Variants of a minibinder against the Escherichia coli repressor of dicB

A leucine on a helix near the N terminus of the target, the Escherichia coli repressor protein of division inhibition gene dicB, lies in the middle of the site addressed by an 86-residue helical minibinder. All structures and binding outcomes described here are computational estimates, and none has been measured.

Target sequence: MLKTDALLYFGSKTKLAQAAGIRLASLYSWKGDLVPEGRAMRLQEASGGELQYDPKVYDEYRKTKRAGRLNNENHS

Starting binder sequence: NNADNLSRAEVEAIVAEKMKANRKRLEALAKSKKPKEILAPMVPSVLMDPNPAVALMMAKELERQMKSPELARLFREMIIKWFKEN

Computed backbone of the complex, before any changes:
Amino acid sequence: MLKTDALLYFGSKTKLAQAAGIRLASLYSWKGDLVPEGRAMRLQEASGGELQYDPKVYDEYRKTKRAGRLNNENHS
Amino acid sequence: NNADNLSRAEVEAIVAEKMKANRKRLEALAKSKKPKEILAPMVPSVLMDPNPAVALMMAKELERQMKSPELARLFREMIIKWFKEN
């Protein structure tokens, strides 16, 4: 779930924070392009399904981040 | 009358009209040496809509028409900047 898609859907950072069940100050701590995974299901529900949680998006992000360190296992 | 009253077909029709109205902007964007000057005003004037489904579908369609991962990333940066400042 892209942070930009969530912002556009809810129309303001205040409305996005309310829909995510967080304080506005907590929203400012969000880093990167993705909505935090722990908030994505709540935002999908609050948007009536117009915003979609895809766990593969977060799995790929974590694989990329893990691959940027010394790798102790390699998958194919 | 703008909240959740629009059907999917009505949303698609609005997006189609907005895309048609911005055809020349997209052509200019494809040729521009200064794409930020074109993209930044599009956020408040073209992309923002009181109907959230229209806003979201506009974002998807504009990114699709850009046909450039670089322009799409820049567009997302301009969206974040607008919400940070507004």
């Amino acid at each position: 779930m892209l942070k930009t898609d969530a912002l556009l859907y809810f129309g303001s950072k205040t409305k996005l924070a309310q829909a995510a069940g967080i304080r506005l100050a907590s929203l400012y701590s969000w880093k990167g392009d993705l909505v935090p995974e722990g908030r994505a299901m709540r935002l999908q529900e609050a948007s009536g399904g117009e915003l979609q949680y895809d766990p593969k998006v977060y799995d790929e992000y974590r694989k990329t981040k893990r691959a940027g360190r010394l790798n102790n296992e390699n998958h194919s | 009358n703008n909240a959740d009253n629009l059907s999917r077909a009505e949303v698609e029709a609005i997006v189609a009209e907005k895309m048609k109205a911005n055809r020349k902007r997209l052509e200019a964007l494809a040729k521009s040496k200064k794409p930020k000057e074109i993209l930044a005003p599009m956020v408040p004037s073209v992309l923002m809509d009181p109907n959230p489904a229209v806003a979201l579908m506009m974002a998807k369609e504009l990114e699709r028409q850009m046909k450039s991962p670089e322009l799409a990333r820049l567009f997302r940066e301009m969206i974040i900047k607008w919400f940070k400042e507004n």

In the starting complex this leucine, target Leu8, is met by Leu47 from binder helix 2 and by Ile79 and Phe83 from helix 4. Phe83 also rests against target Leu7, Gly11 and Ser12, while binder Arg76, Ile79 and Ile80 gather around target Thr4. From helix 3, Pro52 touches target Tyr9, and Leu56 lies among target Asp5, Tyr9, Glu50 and Leu51. This design is the first lead. All mutations are in the binder, and each variant is built on the current lead and compared with it.

Variant 1. Arg8→His in helix 1, combined with Leu47→Lys in helix 2, underperforms the starting design in silico. Binder position 8 has no stable contact with the target as either residue. Lys47 leaves target Leu8 for Gly11, and binder Val46 meets Leu8 instead. Binder Lys60 gains a salt bridge to target Asp5, but Leu56 loses target Glu50 and Leu51. Placing a charge beside a hydrophobic side chain may be the cost, although the two mutations are not tested separately. Neither is kept.

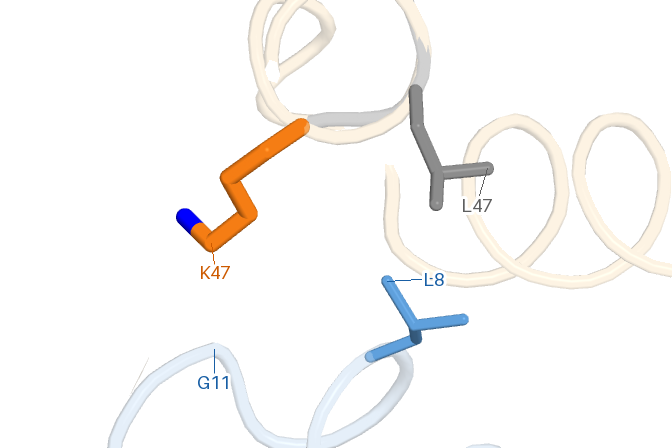
Leu47→Lys is shown with target Leu8 and Gly11, with the old side chain in gray, the new one in orange and target residues in blue. The close-ups each come from a single predicted structure, whose polar contacts are dashed; the description keeps to bonds found in a majority of the models.

Variant 2. With Phe83→Ala in helix 4, predicted binding is greatly reduced. The phenyl ring covers target Leu7, Leu8, Gly11 and Ser12, where the helix runs into a loop. The alanine variant cannot be placed reliably on the target, so its contacts are unknown. A methyl group is probably too small to cover this surface, which suggests that the ring anchors the interface. Phe83 stays.

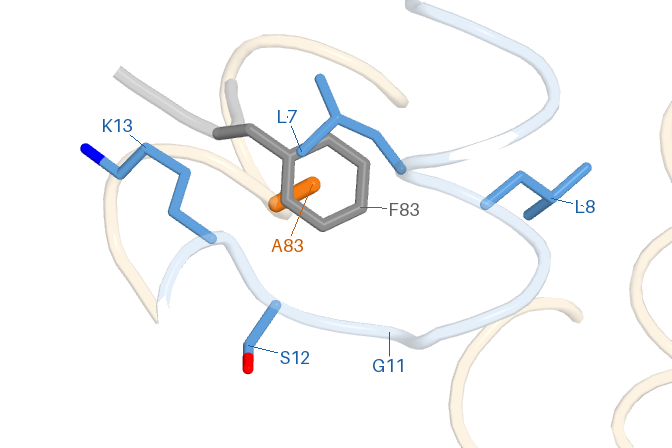
Phe83→Ala is shown with target Leu7, Leu8, Gly11, Ser12 and Lys13.

Variant 3. A binder carrying Ala55→Arg and Lys60→Arg, both in helix 3, is predicted to bind more tightly. Ala55 only grazes target Leu8, whereas Arg55 hydrogen-bonds to the backbone of Leu8 and Tyr9. Arg60 forms a salt bridge with target Asp5, where Lys60 has no lasting partner. Binder Ala59 also gains contact with target Leu8 as Phe83 loses it. Arginine suits both a carboxylate and the free carbonyls at a helix end, so either mutation could contribute. Both are carried forward in the new lead.

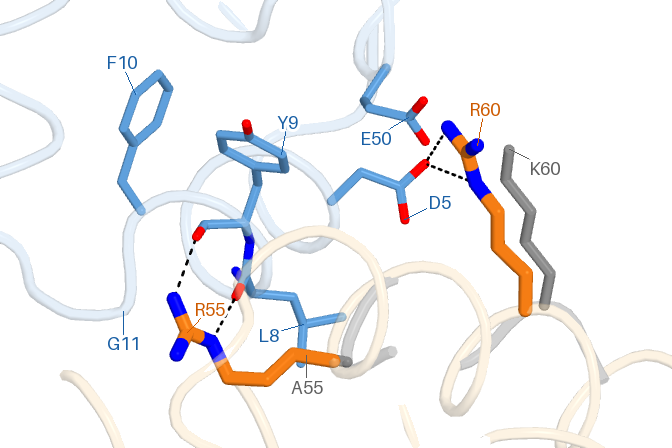
Ala55→Arg and Lys60→Arg are shown with target Asp5, Leu8, Tyr9, Phe10, Gly11 and Glu50.

Variant 4. Lys84→Glu, near the end of helix 4, leaves predicted binding essentially unchanged. Both the lysine and the glutamate make only glancing contact with target Lys13. Reversing the charge might be expected to attract that residue, but no salt bridge forms. The current lead keeps Lys84.

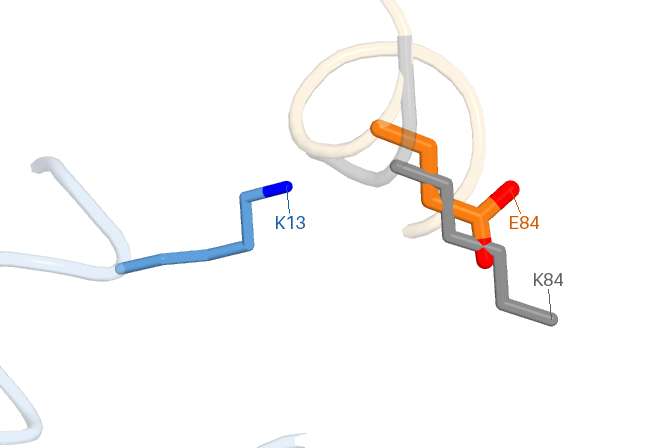
Lys84→Glu is shown beside target Lys13.

Variant 5. Ala53→Arg in helix 3 performs about as well as the current lead in silico. Ala53 rests against target Glu50, and the arginine preserves that contact while adding a salt bridge. Binder Leu56, however, loses its own contact with Glu50. The gain and loss may cancel, or the ion pair may be worth little in competition with water. The mutation is not adopted.

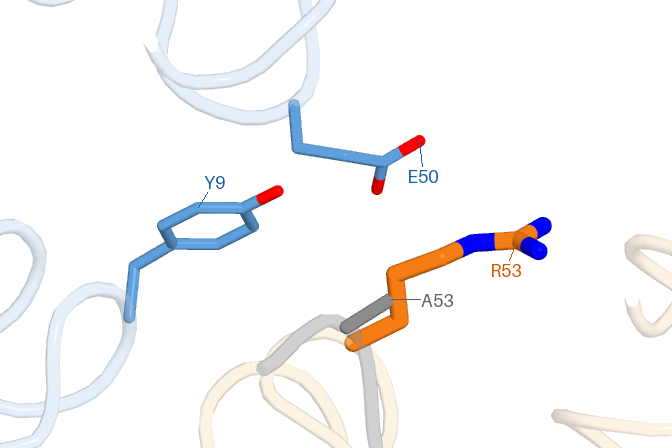
Ala53→Arg is shown with target Tyr9 and Glu50.

Variant 6. Together, Phe83→Tyr and Lys84→Glu make the design less likely to bind, by the model. Tyr83 still covers target Leu7, Gly11 and Ser12 and gains a hydrogen bond to the Leu7 backbone, but the bond from the Phe83 backbone to target Lys13 disappears. Binder Leu47 also loses target Leu8, and Glu84 remains at the fringe of Lys13. Because Lys84→Glu alone is neutral on this lead, the tyrosine or its pairing with the glutamate is the likely cause, perhaps through a small shift that accommodates the hydroxyl. Both mutations are dropped.

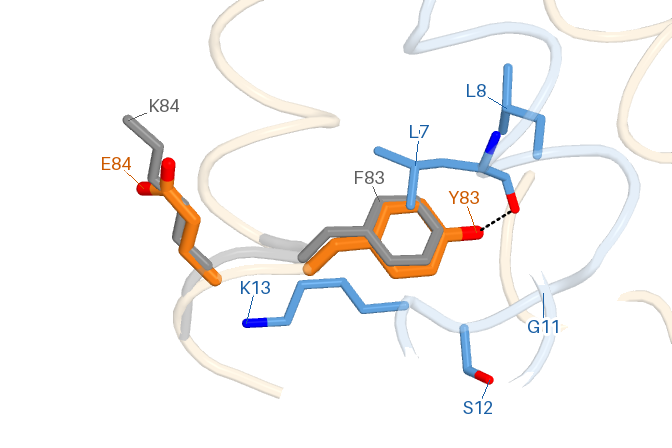
Phe83→Tyr and Lys84→Glu are shown with target Leu7, Leu8, Gly11, Ser12 and Lys13.

Variant 7. After Lys84→Asp, predicted binding is about the same. Unlike lysine or glutamate on this lead, the aspartate forms a salt bridge with target Lys13. Target Leu8 meanwhile regains binder Phe83 and loses Ala59. An ion pair between a helix end and a flexible lysine may do little more than repay the cost of desolvating and ordering them. The current lead stands.

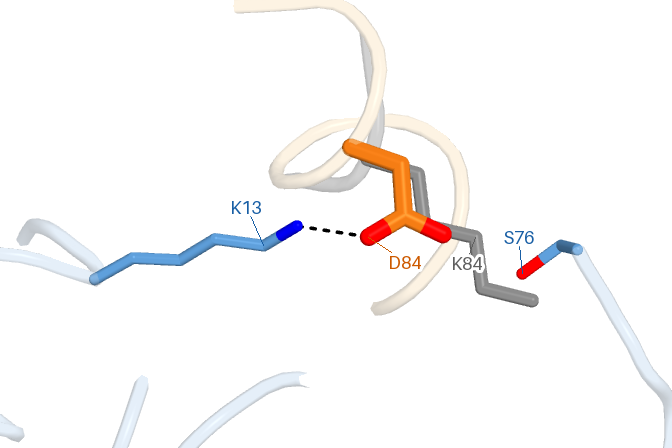
Lys84→Asp is shown with target Lys13 and Ser76.

Variant 8. The Ala53→His variant is predicted to bind more weakly. The histidine retains alanine's contact with target Glu50, hydrogen-bonds to it and reaches target Tyr9, while binder Leu56 gains target Leu8. These added contacts do not explain the decline. Ala53 is retained.

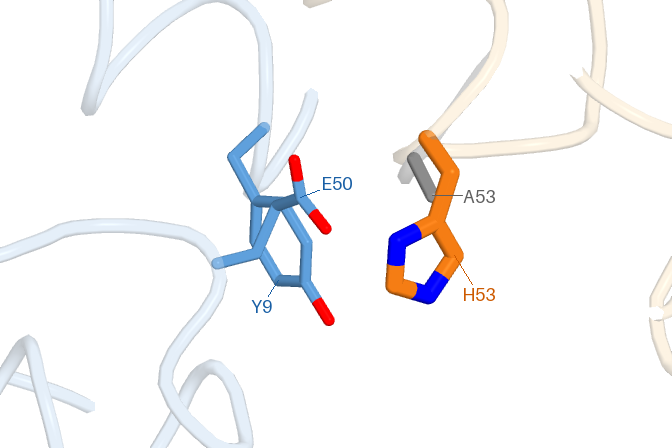
Ala53→His is shown with target Tyr9 and Glu50.

Variant 9. Arg60→His has no appreciable effect on predicted binding. The salt bridge to target Asp5 gives way to a hydrogen bond and close packing with the same residue, and binder Asn2 gains a hydrogen bond to the backbone of target Ala46. A salt bridge from position 60 therefore appears dispensable. This hints that Arg55 matters more in variant 3, although histidine may simply be an adequate substitute. The current lead keeps Arg60.

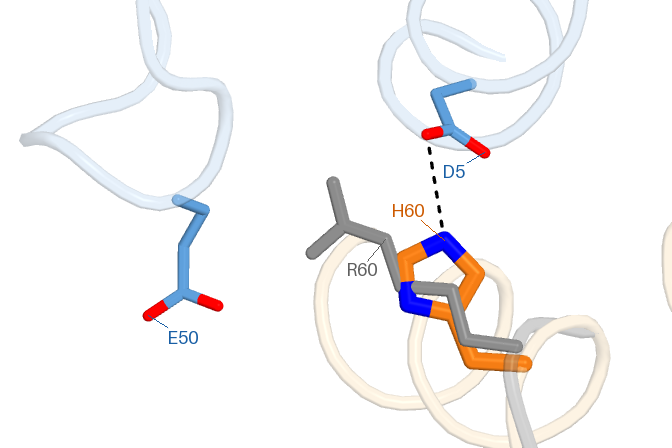
Arg60→His is shown with target Asp5 and Glu50.

Variant 10. Leu47→Val in helix 2 slightly outperforms the current lead in silico. Leu47 sits against target Leu8, which the shorter valine scarcely reaches, and binder Phe83 now returns to Leu8. A smaller nonpolar side chain may leave the ring more room to settle. The same Phe83 contact returns without benefit in variant 7, however, so this explanation is tentative. Val47 is carried forward.

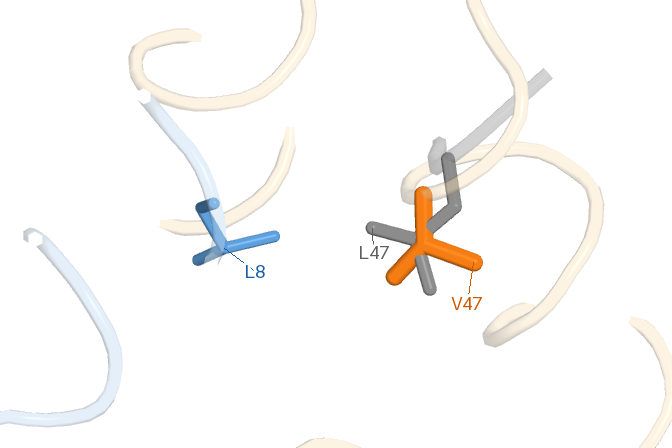
Leu47→Val is shown beside target Leu8.

Variant 11. Predicted binding is improved by Leu56→Arg in helix 3. The leucine lies between target Asp5 and Glu50, whose charges it cannot complement. Arginine forms salt bridges with both, hydrogen-bonds to the Glu50 backbone and lies along target Leu8 and Tyr9. Around it, binder Arg60 gives up Asp5, Arg76 gains target Leu2, and Val46 and Arg55 replace Ala59 and Ile79 against target Leu8. The gain plausibly comes from matching an acidic patch with a cationic tip on a stem that can still pack. This variant becomes the current lead.

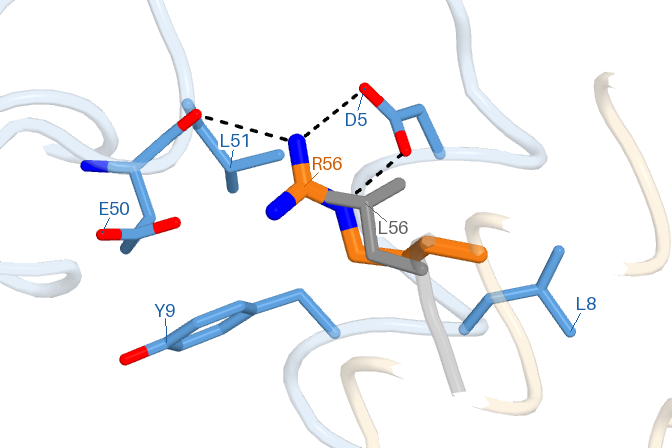
Leu56→Arg is shown with target Asp5, Leu8, Tyr9, Glu50 and Leu51.

Variant 12. With Arg76→Leu in helix 4, the binder is far less likely to bind, by the model. Arg76 stretches across target Leu2 and Thr4 to a salt bridge with Asp33, whereas leucine reaches only Thr4. Packing also lapses between binder Val46 and target Leu8, binder Ile79 and target Thr4, and binder Ile80 and target Lys3. Binder Arg73 picks up Asp33 and Ile79 moves to Leu8, without making up the loss. Both the reach and the charge of Arg76 probably help to seat helix 4, and it is kept.

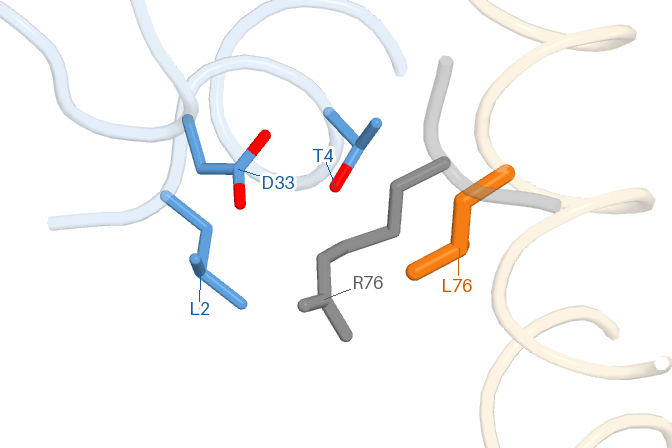
Arg76→Leu is shown with target Leu2, Thr4 and Asp33.

Variant 13. Arg56→Met reduces predicted binding. Methionine maintains contact with target Leu8 and Tyr9 and adds Leu51, but the salt bridges to Asp5 and Glu50 and the backbone hydrogen bond are gone. Binder Arg60 and Arg73 pair with target Asp5 and Asp33 respectively, while Arg76 and Val46 lose packing. Since both leucine and methionine fall short of arginine, position 56 appears to need polar interactions as well as bulk. Arg56 stays.

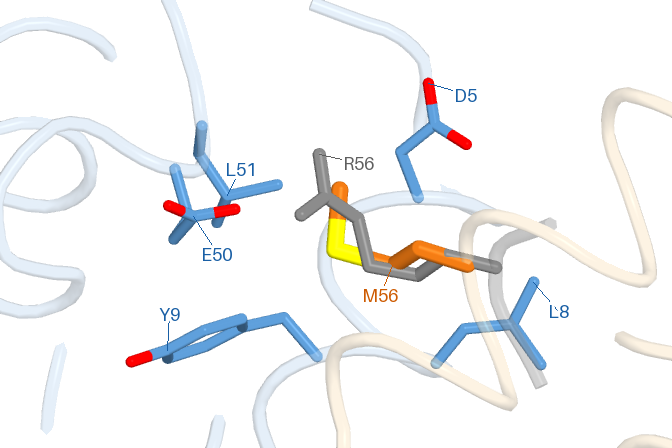
Arg56→Met is shown with target Asp5, Leu8, Tyr9, Glu50 and Leu51.

Variant 14. Phe83→Tyr and Lys84→Glu, now made on a lead containing Val47 and Arg56, leave predicted binding roughly level. Tyr83 preserves the ring's contacts with target Leu7, Leu8, Gly11 and Ser12 and extends to Lys13. Glu84 leans against Lys13 in place of the hydrogen bond made by the Lys84 backbone. The contrast with variant 6 suggests that tolerance of this pair depends on the surrounding interface, possibly because the ring here stays on Leu8. The pair is not adopted.

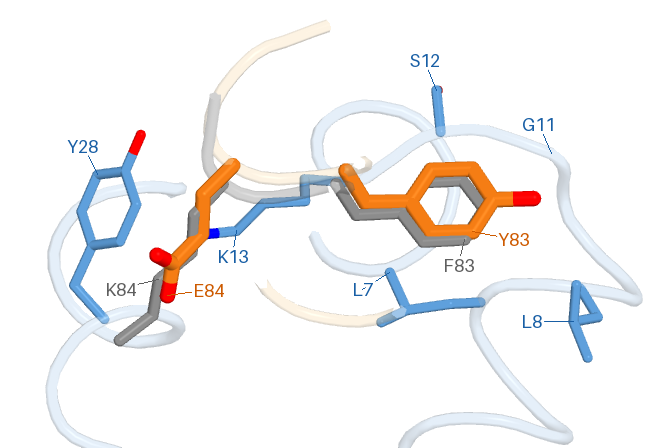
Phe83→Tyr and Lys84→Glu are shown with target Leu7, Leu8, Gly11, Ser12, Lys13 and Tyr28.

The best design of the series is variant 11, which carries Leu47→Val, Ala55→Arg, Leu56→Arg and Lys60→Arg. It outperforms the starting design in silico by a wide margin, and its interface is predicted with confidence.

Final binder sequence: NNADNLSRAEVEAIVAEKMKANRKRLEALAKSKKPKEILAPMVPSVVMDPNPAVRRMMARELERQMKSPELARLFREMIIKWFKEN

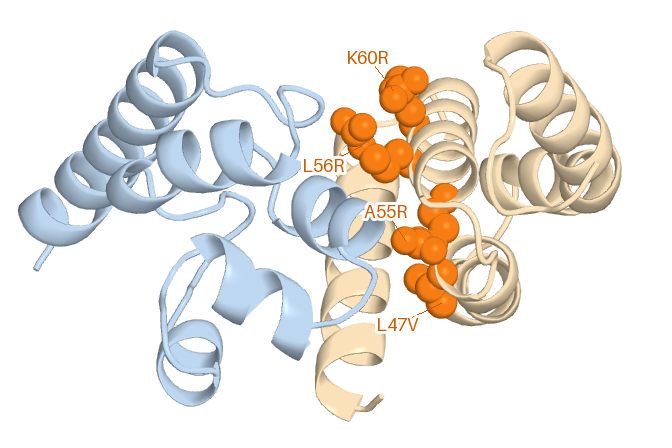
The final complex is shown with the target in pale blue, the binder in pale orange and the side chains that differ from the start as orange spheres.

Against this target, the predictions favor nonpolar packing along the target helix from Thr4 to Tyr9, combined with arginines that reach the nearby acidic residues. The clearest preferences are an aromatic ring at binder position 83 over target Leu7, Leu8, Gly11 and Ser12, arginine at 76 reaching target Asp33, and arginine at 56 bridging target Asp5 and Glu50. Arginine at 55, which bonds to the backbone of target Leu8 and Tyr9, is favored too, though it is introduced only alongside Arg60. Binder Val46, Pro52, Ile79 and Ile80 supply the surrounding packing, and valine has a slight edge over leucine at 47. Position 60 tolerates histidine and position 84 accepts either charge, while added salt bridges from 53 or 84 bring no predicted gain. The predictions argue against removing the ring at 83, using nonpolar side chains at 56 or 76, and placing histidine at 53. Lysine at 47 is suspect, and tyrosine at 83, tested only with Glu84, is at best neutral.